# Fitting a minibinder to a viral nuclease

A tryptophan projects from a strand of the target, beside a patch of aliphatic side chains bordered by charged residues. The target is a putative crossover junction endodeoxyribonuclease from a viral metagenome, possibly a single domain of it, and the binder is a 77-residue helical miniprotein.

Target sequence: MNILSFDPALTTGWASLWHEMGEPIHIVSSGSFTLAKAGFGERMWDFSLRVGDLIILLKPTFVIAEEVTFAAKKGNHQVRRLHSGLRAIIALQTWKRRGMEANFMAASSARKTIGVGGGASKDEVAQHLKSMGLVEEQPVDWGNDNISDAIALGVALIKEIERDK

Starting binder: DDDFDDEVKELLKELEDDDDRDLDETLELIIKFVSQMIEALEKTKSKKYKKYLIEMIRRLAKAFAIVREKQREKAKQ

Here is the predicted structure of the unmutated complex.
Amino acid sequence: MNILSFDPALTTGWASLWHEMGEPIHIVSSGSFTLAKAGFGERMWDFSLRVGDLIILLKPTFVIAEEVTFAAKKGNHQVRRLHSGLRAIIALQTWKRRGMEANFMAASSARKTIGVGGGASKDEVAQHLKSMGLVEEQPVDWGNDNISDAIALGVALIKEIERDK
Amino acid sequence: DDDFDDEVKELLKELEDDDDRDLDETLELIIKFVSQMIEALEKTKSKKYKKYLIEMIRRLAKAFAIVREKQREKAKQ
């Protein structure tokens, strides 16, 4: 199976994973991109192009992104609108390009699924992932929290798919 | 096969040149090659060939990003 995972934000992490039952999970490619400072519509367009490019290029069997759980304070309206828009674009691009629904998982759920506590620090998540025997086709930038979080989501989805068989 | 391998190597070598390349055509070639490699990856049982295909997909994904960046820079001009 071929997984494309996203940690969507102004700086978005992504990872492409390859997995066959009974084999190690391969990190084929990973990276991040930052949306330039711009108006909301222009940022959504830029994000749409970047997400669409990855889906077209990598032809994933499954797409996953971080689900948003807001404990929103007063004044977070623009942040809420941004993050909801990014998720909607991932869902739209996944449907348009692959004819399927994108998967969404809360970060705490992904962390529990891969075997760390839901409140684990980003460093703890990265260290745990590095301990899991993932095959890095090139060195992963584990110092980039956005990439580490994207990988965690992809690994969690693979584990859920294997569990449900 | 060996001919496909040579086409990919030639494309990657040509990306080092900065001139007179149709960027849209280059992106289409990269998409085509990655698609063919994904299909081969799904079908093969050879671990050596899988490793080769995964490495080439990775290199082509990097090349795609480089060509897109060149395209963005030209659009600013």

Every structure and binding effect here is a model's plausible guess, not a measurement. Each step makes replacements in the binder and is compared with the running best.

## Step 1

Q: In the binder's second helix, Ile30 grazes target Leu57; in its third, Ile57 rests on target Val28. Tell me if I30V with I57R compromises predicted binding.

A: Yes, severely, and no reliable pose emerges. Burying arginine's charge beside valine may be costly, though the replacements are not separated.

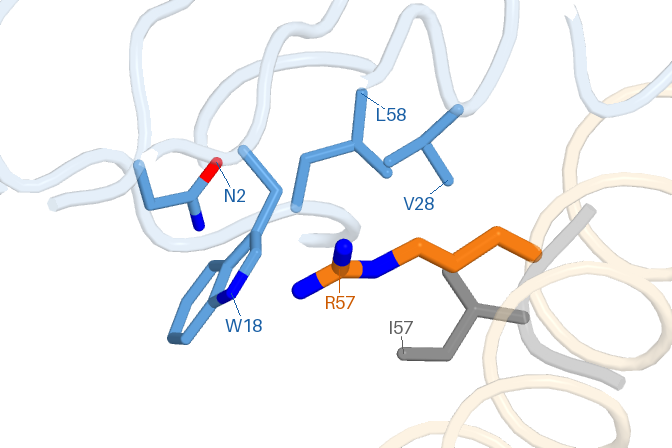
I57R overlaid on the earlier pose near target Trp18, Val28 and Leu58, with the old side chain gray, the new orange and target residues blue. Dashes in these pictures mark polar contacts in a single prediction; only those that persist from model to model count as bonds in the text.

## Step 2

Q: Binder Ile38, in the second helix, packs against target Leu58. True or false: I38L would boost predicted affinity.

A: True, predicted affinity rises, and I38L joins the running best. Leucine keeps that contact and adds target Lys59. Branching farther from the backbone probably fits this surface better.

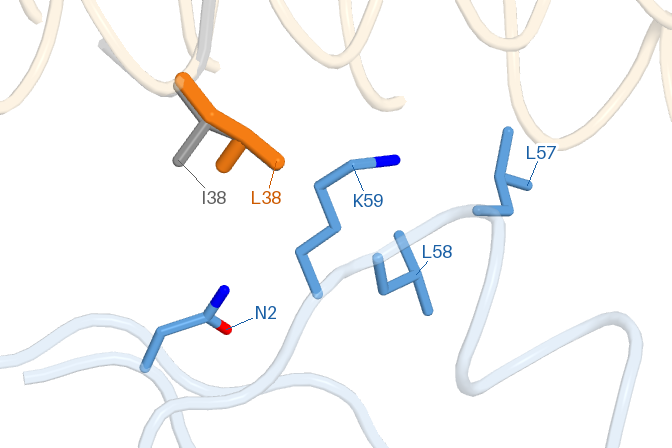
I38L with target Leu57, Leu58 and Lys59.

## Step 3

Q: Binder Leu41 lies against target Trp18, while binder Arg58 touches target Glu137 and hydrogen-bonds to target Gln138. Indicate whether L41D with R58H raises, lowers or preserves predicted binding.

A: It lowers it sharply, leaving no dependable pose. Aspartate is likely a poor partner for an aromatic face, although histidine may contribute.

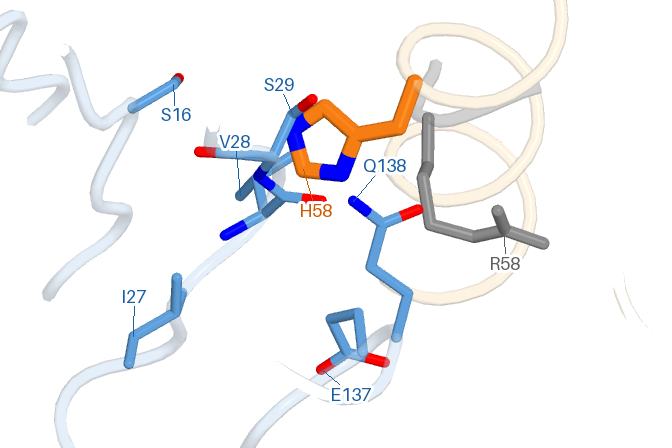
R58H overlaid on the earlier pose near target Val28, Ser29, Glu137 and Gln138.

## Step 4

Q: Binder Leu41 and Ile57 cover target Trp18 and Val28, respectively. Tell me if L41W with I57F weakens predicted binding.

A: It does, greatly, and the model cannot place the binder confidently. Both side chains remain hydrophobic, so either ring may simply be too bulky.

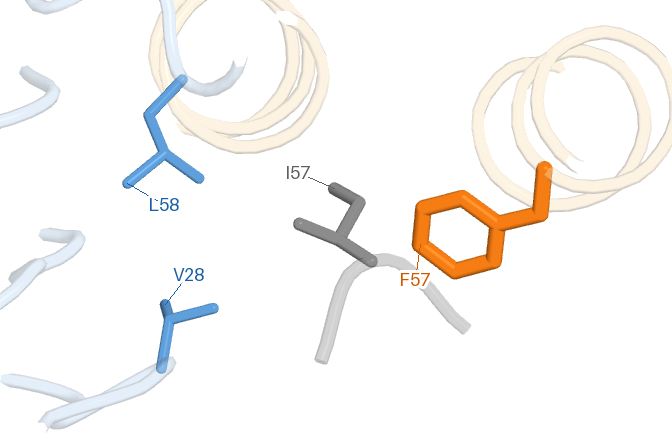
I57F overlaid on the earlier pose near target Val28 and Leu58.

## Step 5

Q: Binder Arg72, late in the third helix, sits near the like-charged target Arg50. True or false: R72Y would increase computed affinity.

A: False; computed affinity plunges, with no trustworthy pose. Removing a repulsion looks helpful, so the contacts do not explain this result.

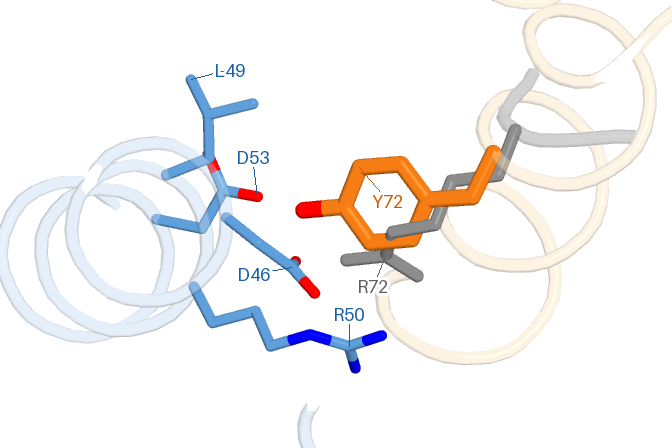
R72Y with target Asp46, Leu49, Arg50 and Asp53.

## Step 6

Q: Binder Leu38 meets target Leu58 and Lys59, and binder Leu41 meets target Trp18. Indicate whether L38F with L41Q raises, lowers or preserves modelled binding.

A: Modelled binding falls steeply, and the pose becomes uncertain. Phenylalanine could crowd its neighbors, or glutamine could be too polar for the tryptophan.

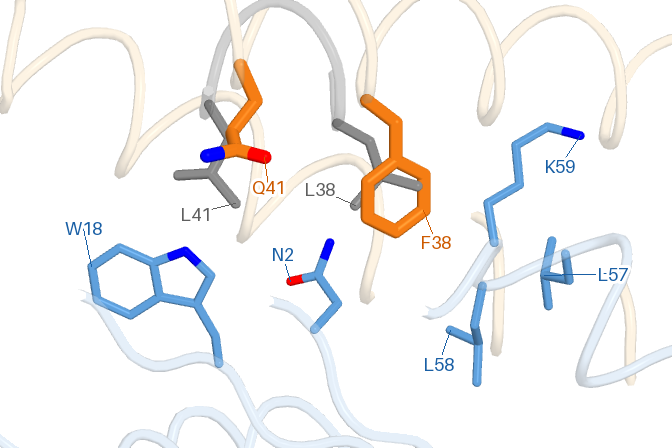
L38F and L41Q with target Trp18, Leu57, Leu58 and Lys59.

## Step 7

Q: Binder Ala61, in the third helix, only brushes target Ser29 and Leu57. Tell me if A61T compromises predicted binding.

A: It doesn't; it strengthens predicted binding, and A61T is carried forward. Threonine packs against target Trp14, Ser29 and Leu57, although binder Arg58 loses target Glu137. The larger side chain apparently fills a gap, and its mixed polarity may suit these neighbors.

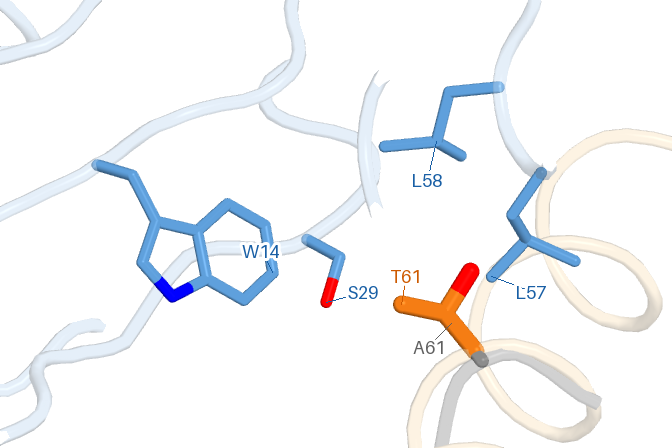
A61T with target Trp14, Ser29, Leu57 and Leu58.

## Step 8

Q: Binder Ile54, in the third helix, nestles against target His26, Val28 and Glu137. True or false: I54L would boost predicted affinity.

A: False; predicted affinity stays about level, so isoleucine remains. Leucine keeps those partners and adds target Trp18, while binder Arg58 regains target Glu137. Either isomer seems to cover this patch adequately.

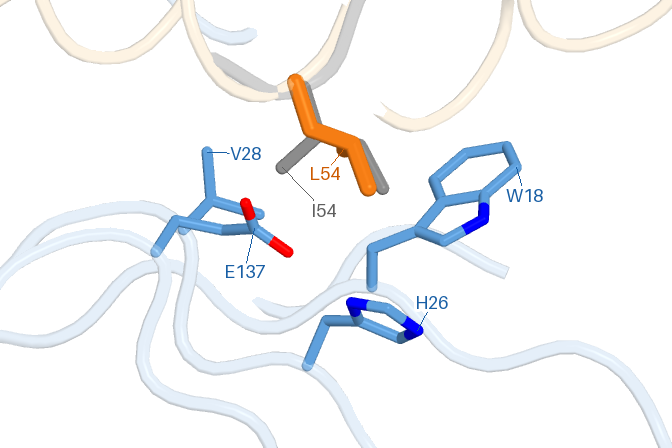
I54L with target Trp18, His26, Val28 and Glu137.

## Step 9

Q: Binder Leu41 packs against target Trp18. Indicate whether L41M raises, lowers or preserves expected binding.

A: It roughly preserves expected binding, and leucine stays. Methionine touches the same ring, presumably because its flexible, nonpolar chain can occupy similar space.

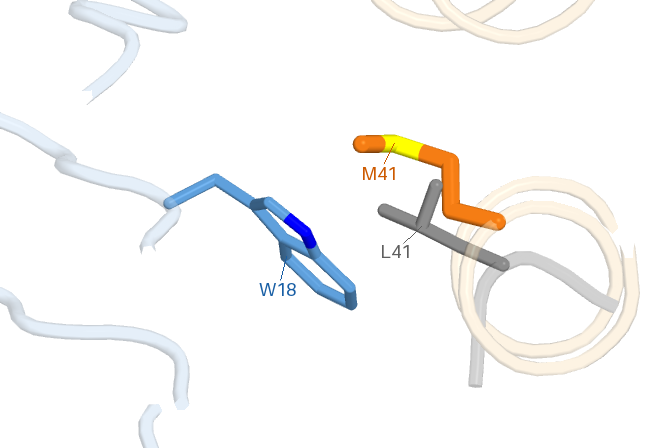
L41M with target Trp18.

## Step 10

Q: Binder Glu55, in the third helix, makes glancing contact with target Glu137. Tell me if E55K compromises predicted binding.

A: No, predicted binding is essentially intact, and the running best is unchanged. Lysine finds no lasting partner, suggesting that charge reversal alone offers little here.

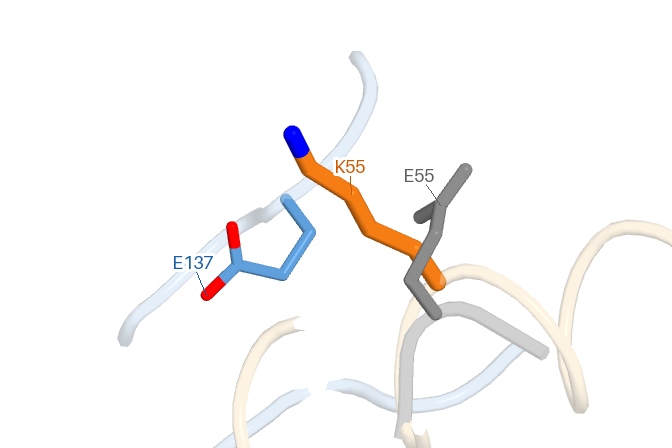
E55K with target Glu137.

## Step 11

Q: Binder Leu38 leans on target Leu58, and binder Arg68 packs against target Asp53 in a salt bridge. True or false: L38W with R68W would improve modelled affinity.

A: False; modelled affinity drops drastically, without a credible pose. Tryptophan may overfill position 38 and cannot form a salt bridge at 68; either could be responsible.

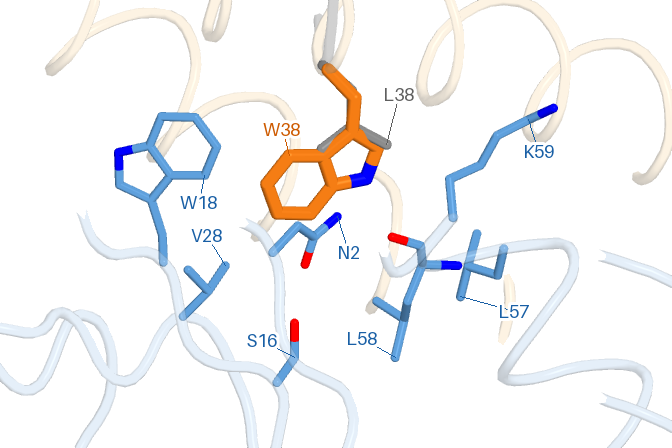
L38W with target Trp18, Val28, Leu57, Leu58 and Lys59.

## Step 12

Q: Binder Ile57 contacts target Val28, and binder Phe64 lies across target Asp53 and Leu57. Indicate whether I57L with F64Y raises, lowers or preserves predicted binding.

A: It lowers predicted binding greatly. Both new residues keep their partners, but binder Ile31, Leu38 and Arg58 lose target Ile56, Leu58 and Val28, respectively. The altered branching or added hydroxyl may shift the helices.

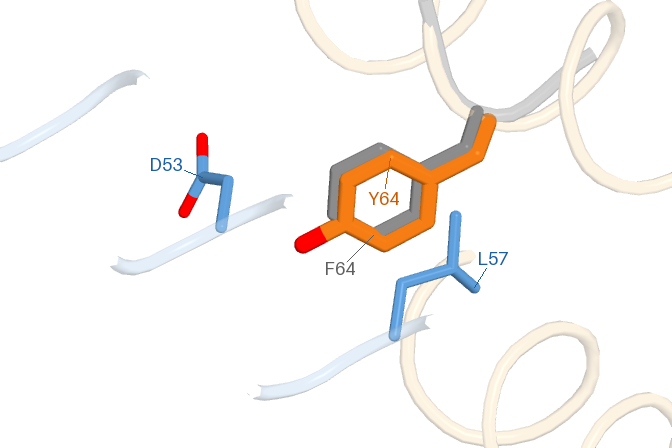
F64Y with target Asp53 and Leu57.

## Step 13

Q: Binder Leu41, in the second helix, rests on target Trp18. Tell me if L41I compromises computed binding.

A: Yes, computed binding suffers badly, and no convincing pose remains. Since methionine is tolerated, hydrophobicity alone seems insufficient. Isoleucine's branch beside the backbone may strain the helix or spoil its approach to the ring.

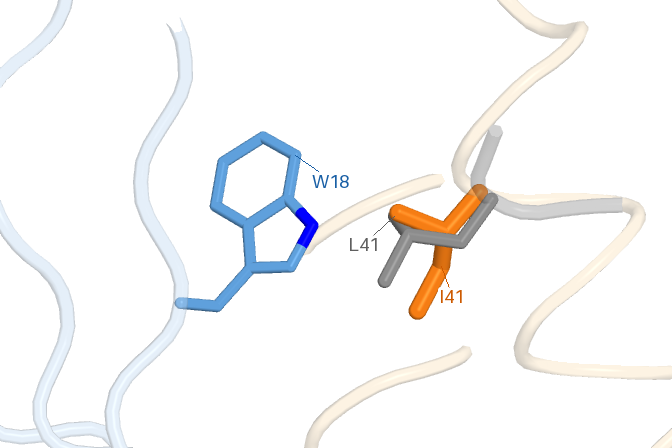
L41I with target Trp18.

## Step 14

Q: Binder Glu55 skims target Glu137, while binder Arg58 now packs against target Val28, Ser29 and Gln138. True or false: E55R with R58G would boost predicted affinity.

A: True, predicted affinity goes up, and both enter the running best. Arg55 makes a hydrogen bond involving backbone with target Gln138, while Gly58 only grazes arginine's former partners. Binder Leu38 regains target Lys59, binder Lys62 hydrogen-bonds to the backbone of target Ser30, and binder Glu42 loses its packing on target Trp18.

Removing bulk may let the helix settle while Arg55 engages the target's loop, but neither replacement can be credited alone.

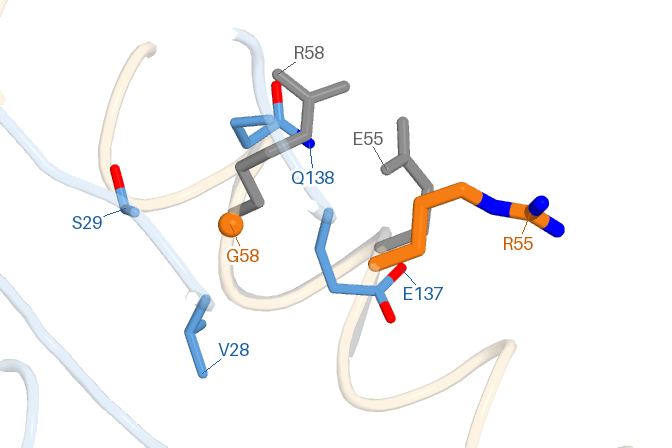
R58G and E55R with target Val28, Ser29, Glu137 and Gln138.

## Step 15

Q: Binder Thr26, in the second helix, has no persistent target contact. Indicate whether T26V raises, lowers or preserves predicted binding.

A: Predicted binding is about the same, so threonine stays. Valine also makes no steady contact, which probably explains the indifference, although binder Leu38 loses target Leu58 and binder Lys62 loses its bond to target Ser30.

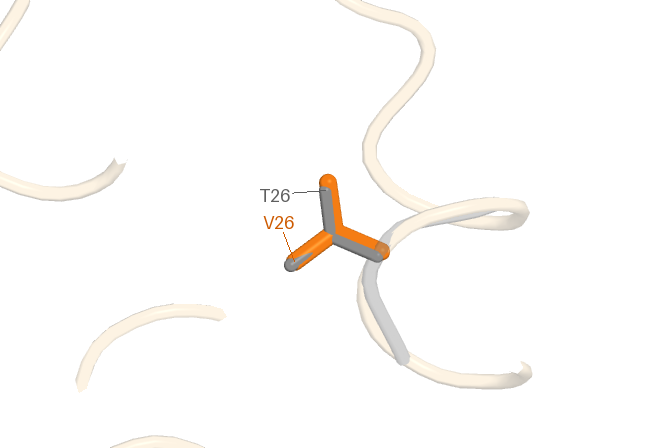
T26V, with no target residue near enough to draw.

## What this target wants

The best design, from step 14, carries I38L, E55R, R58G and A61T. Its modelled interface is confident, and its predicted binding far exceeds the start's.

Final binder: DDDFDDEVKELLKELEDDDDRDLDETLELIIKFVSQMLEALEKTKSKKYKKYLIRMIGRLTKAFAIVREKQREKAKQ

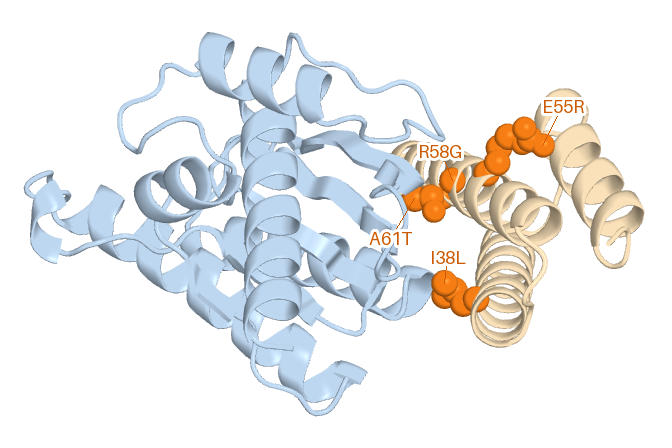
The final complex, with the target pale blue, the binder pale orange and side chains that differ from the start as orange spheres.

The predictions favor a closely fitted, largely aliphatic core. Binder Ile31, Val34 and Leu38 cover the target's stretch from Ile56 to Lys59, with leucine preferred over isoleucine at 38. Binder position 41 needs leucine or methionine against target Trp18, and 54 accepts isoleucine or leucine. Binder Thr61 improves on alanine beside target Trp14. Binder Ile57 and Phe64 are best retained, though neither is tested alone.

Around that core, the favored design pairs binder Lys47, Lys50 and Arg68 with target Glu23, Glu20 and Asp53, respectively. It combines binder Arg55 with Gly58 near target Gln138, and bonds binder Lys62 to the target's backbone.

The predictions argue against isoleucine at binder position 41 and tyrosine at 72. More tentatively, since these come only in pairs, they discourage aromatic rings at 38, 41, 57 and 68, and polar or charged side chains at 41 and 57.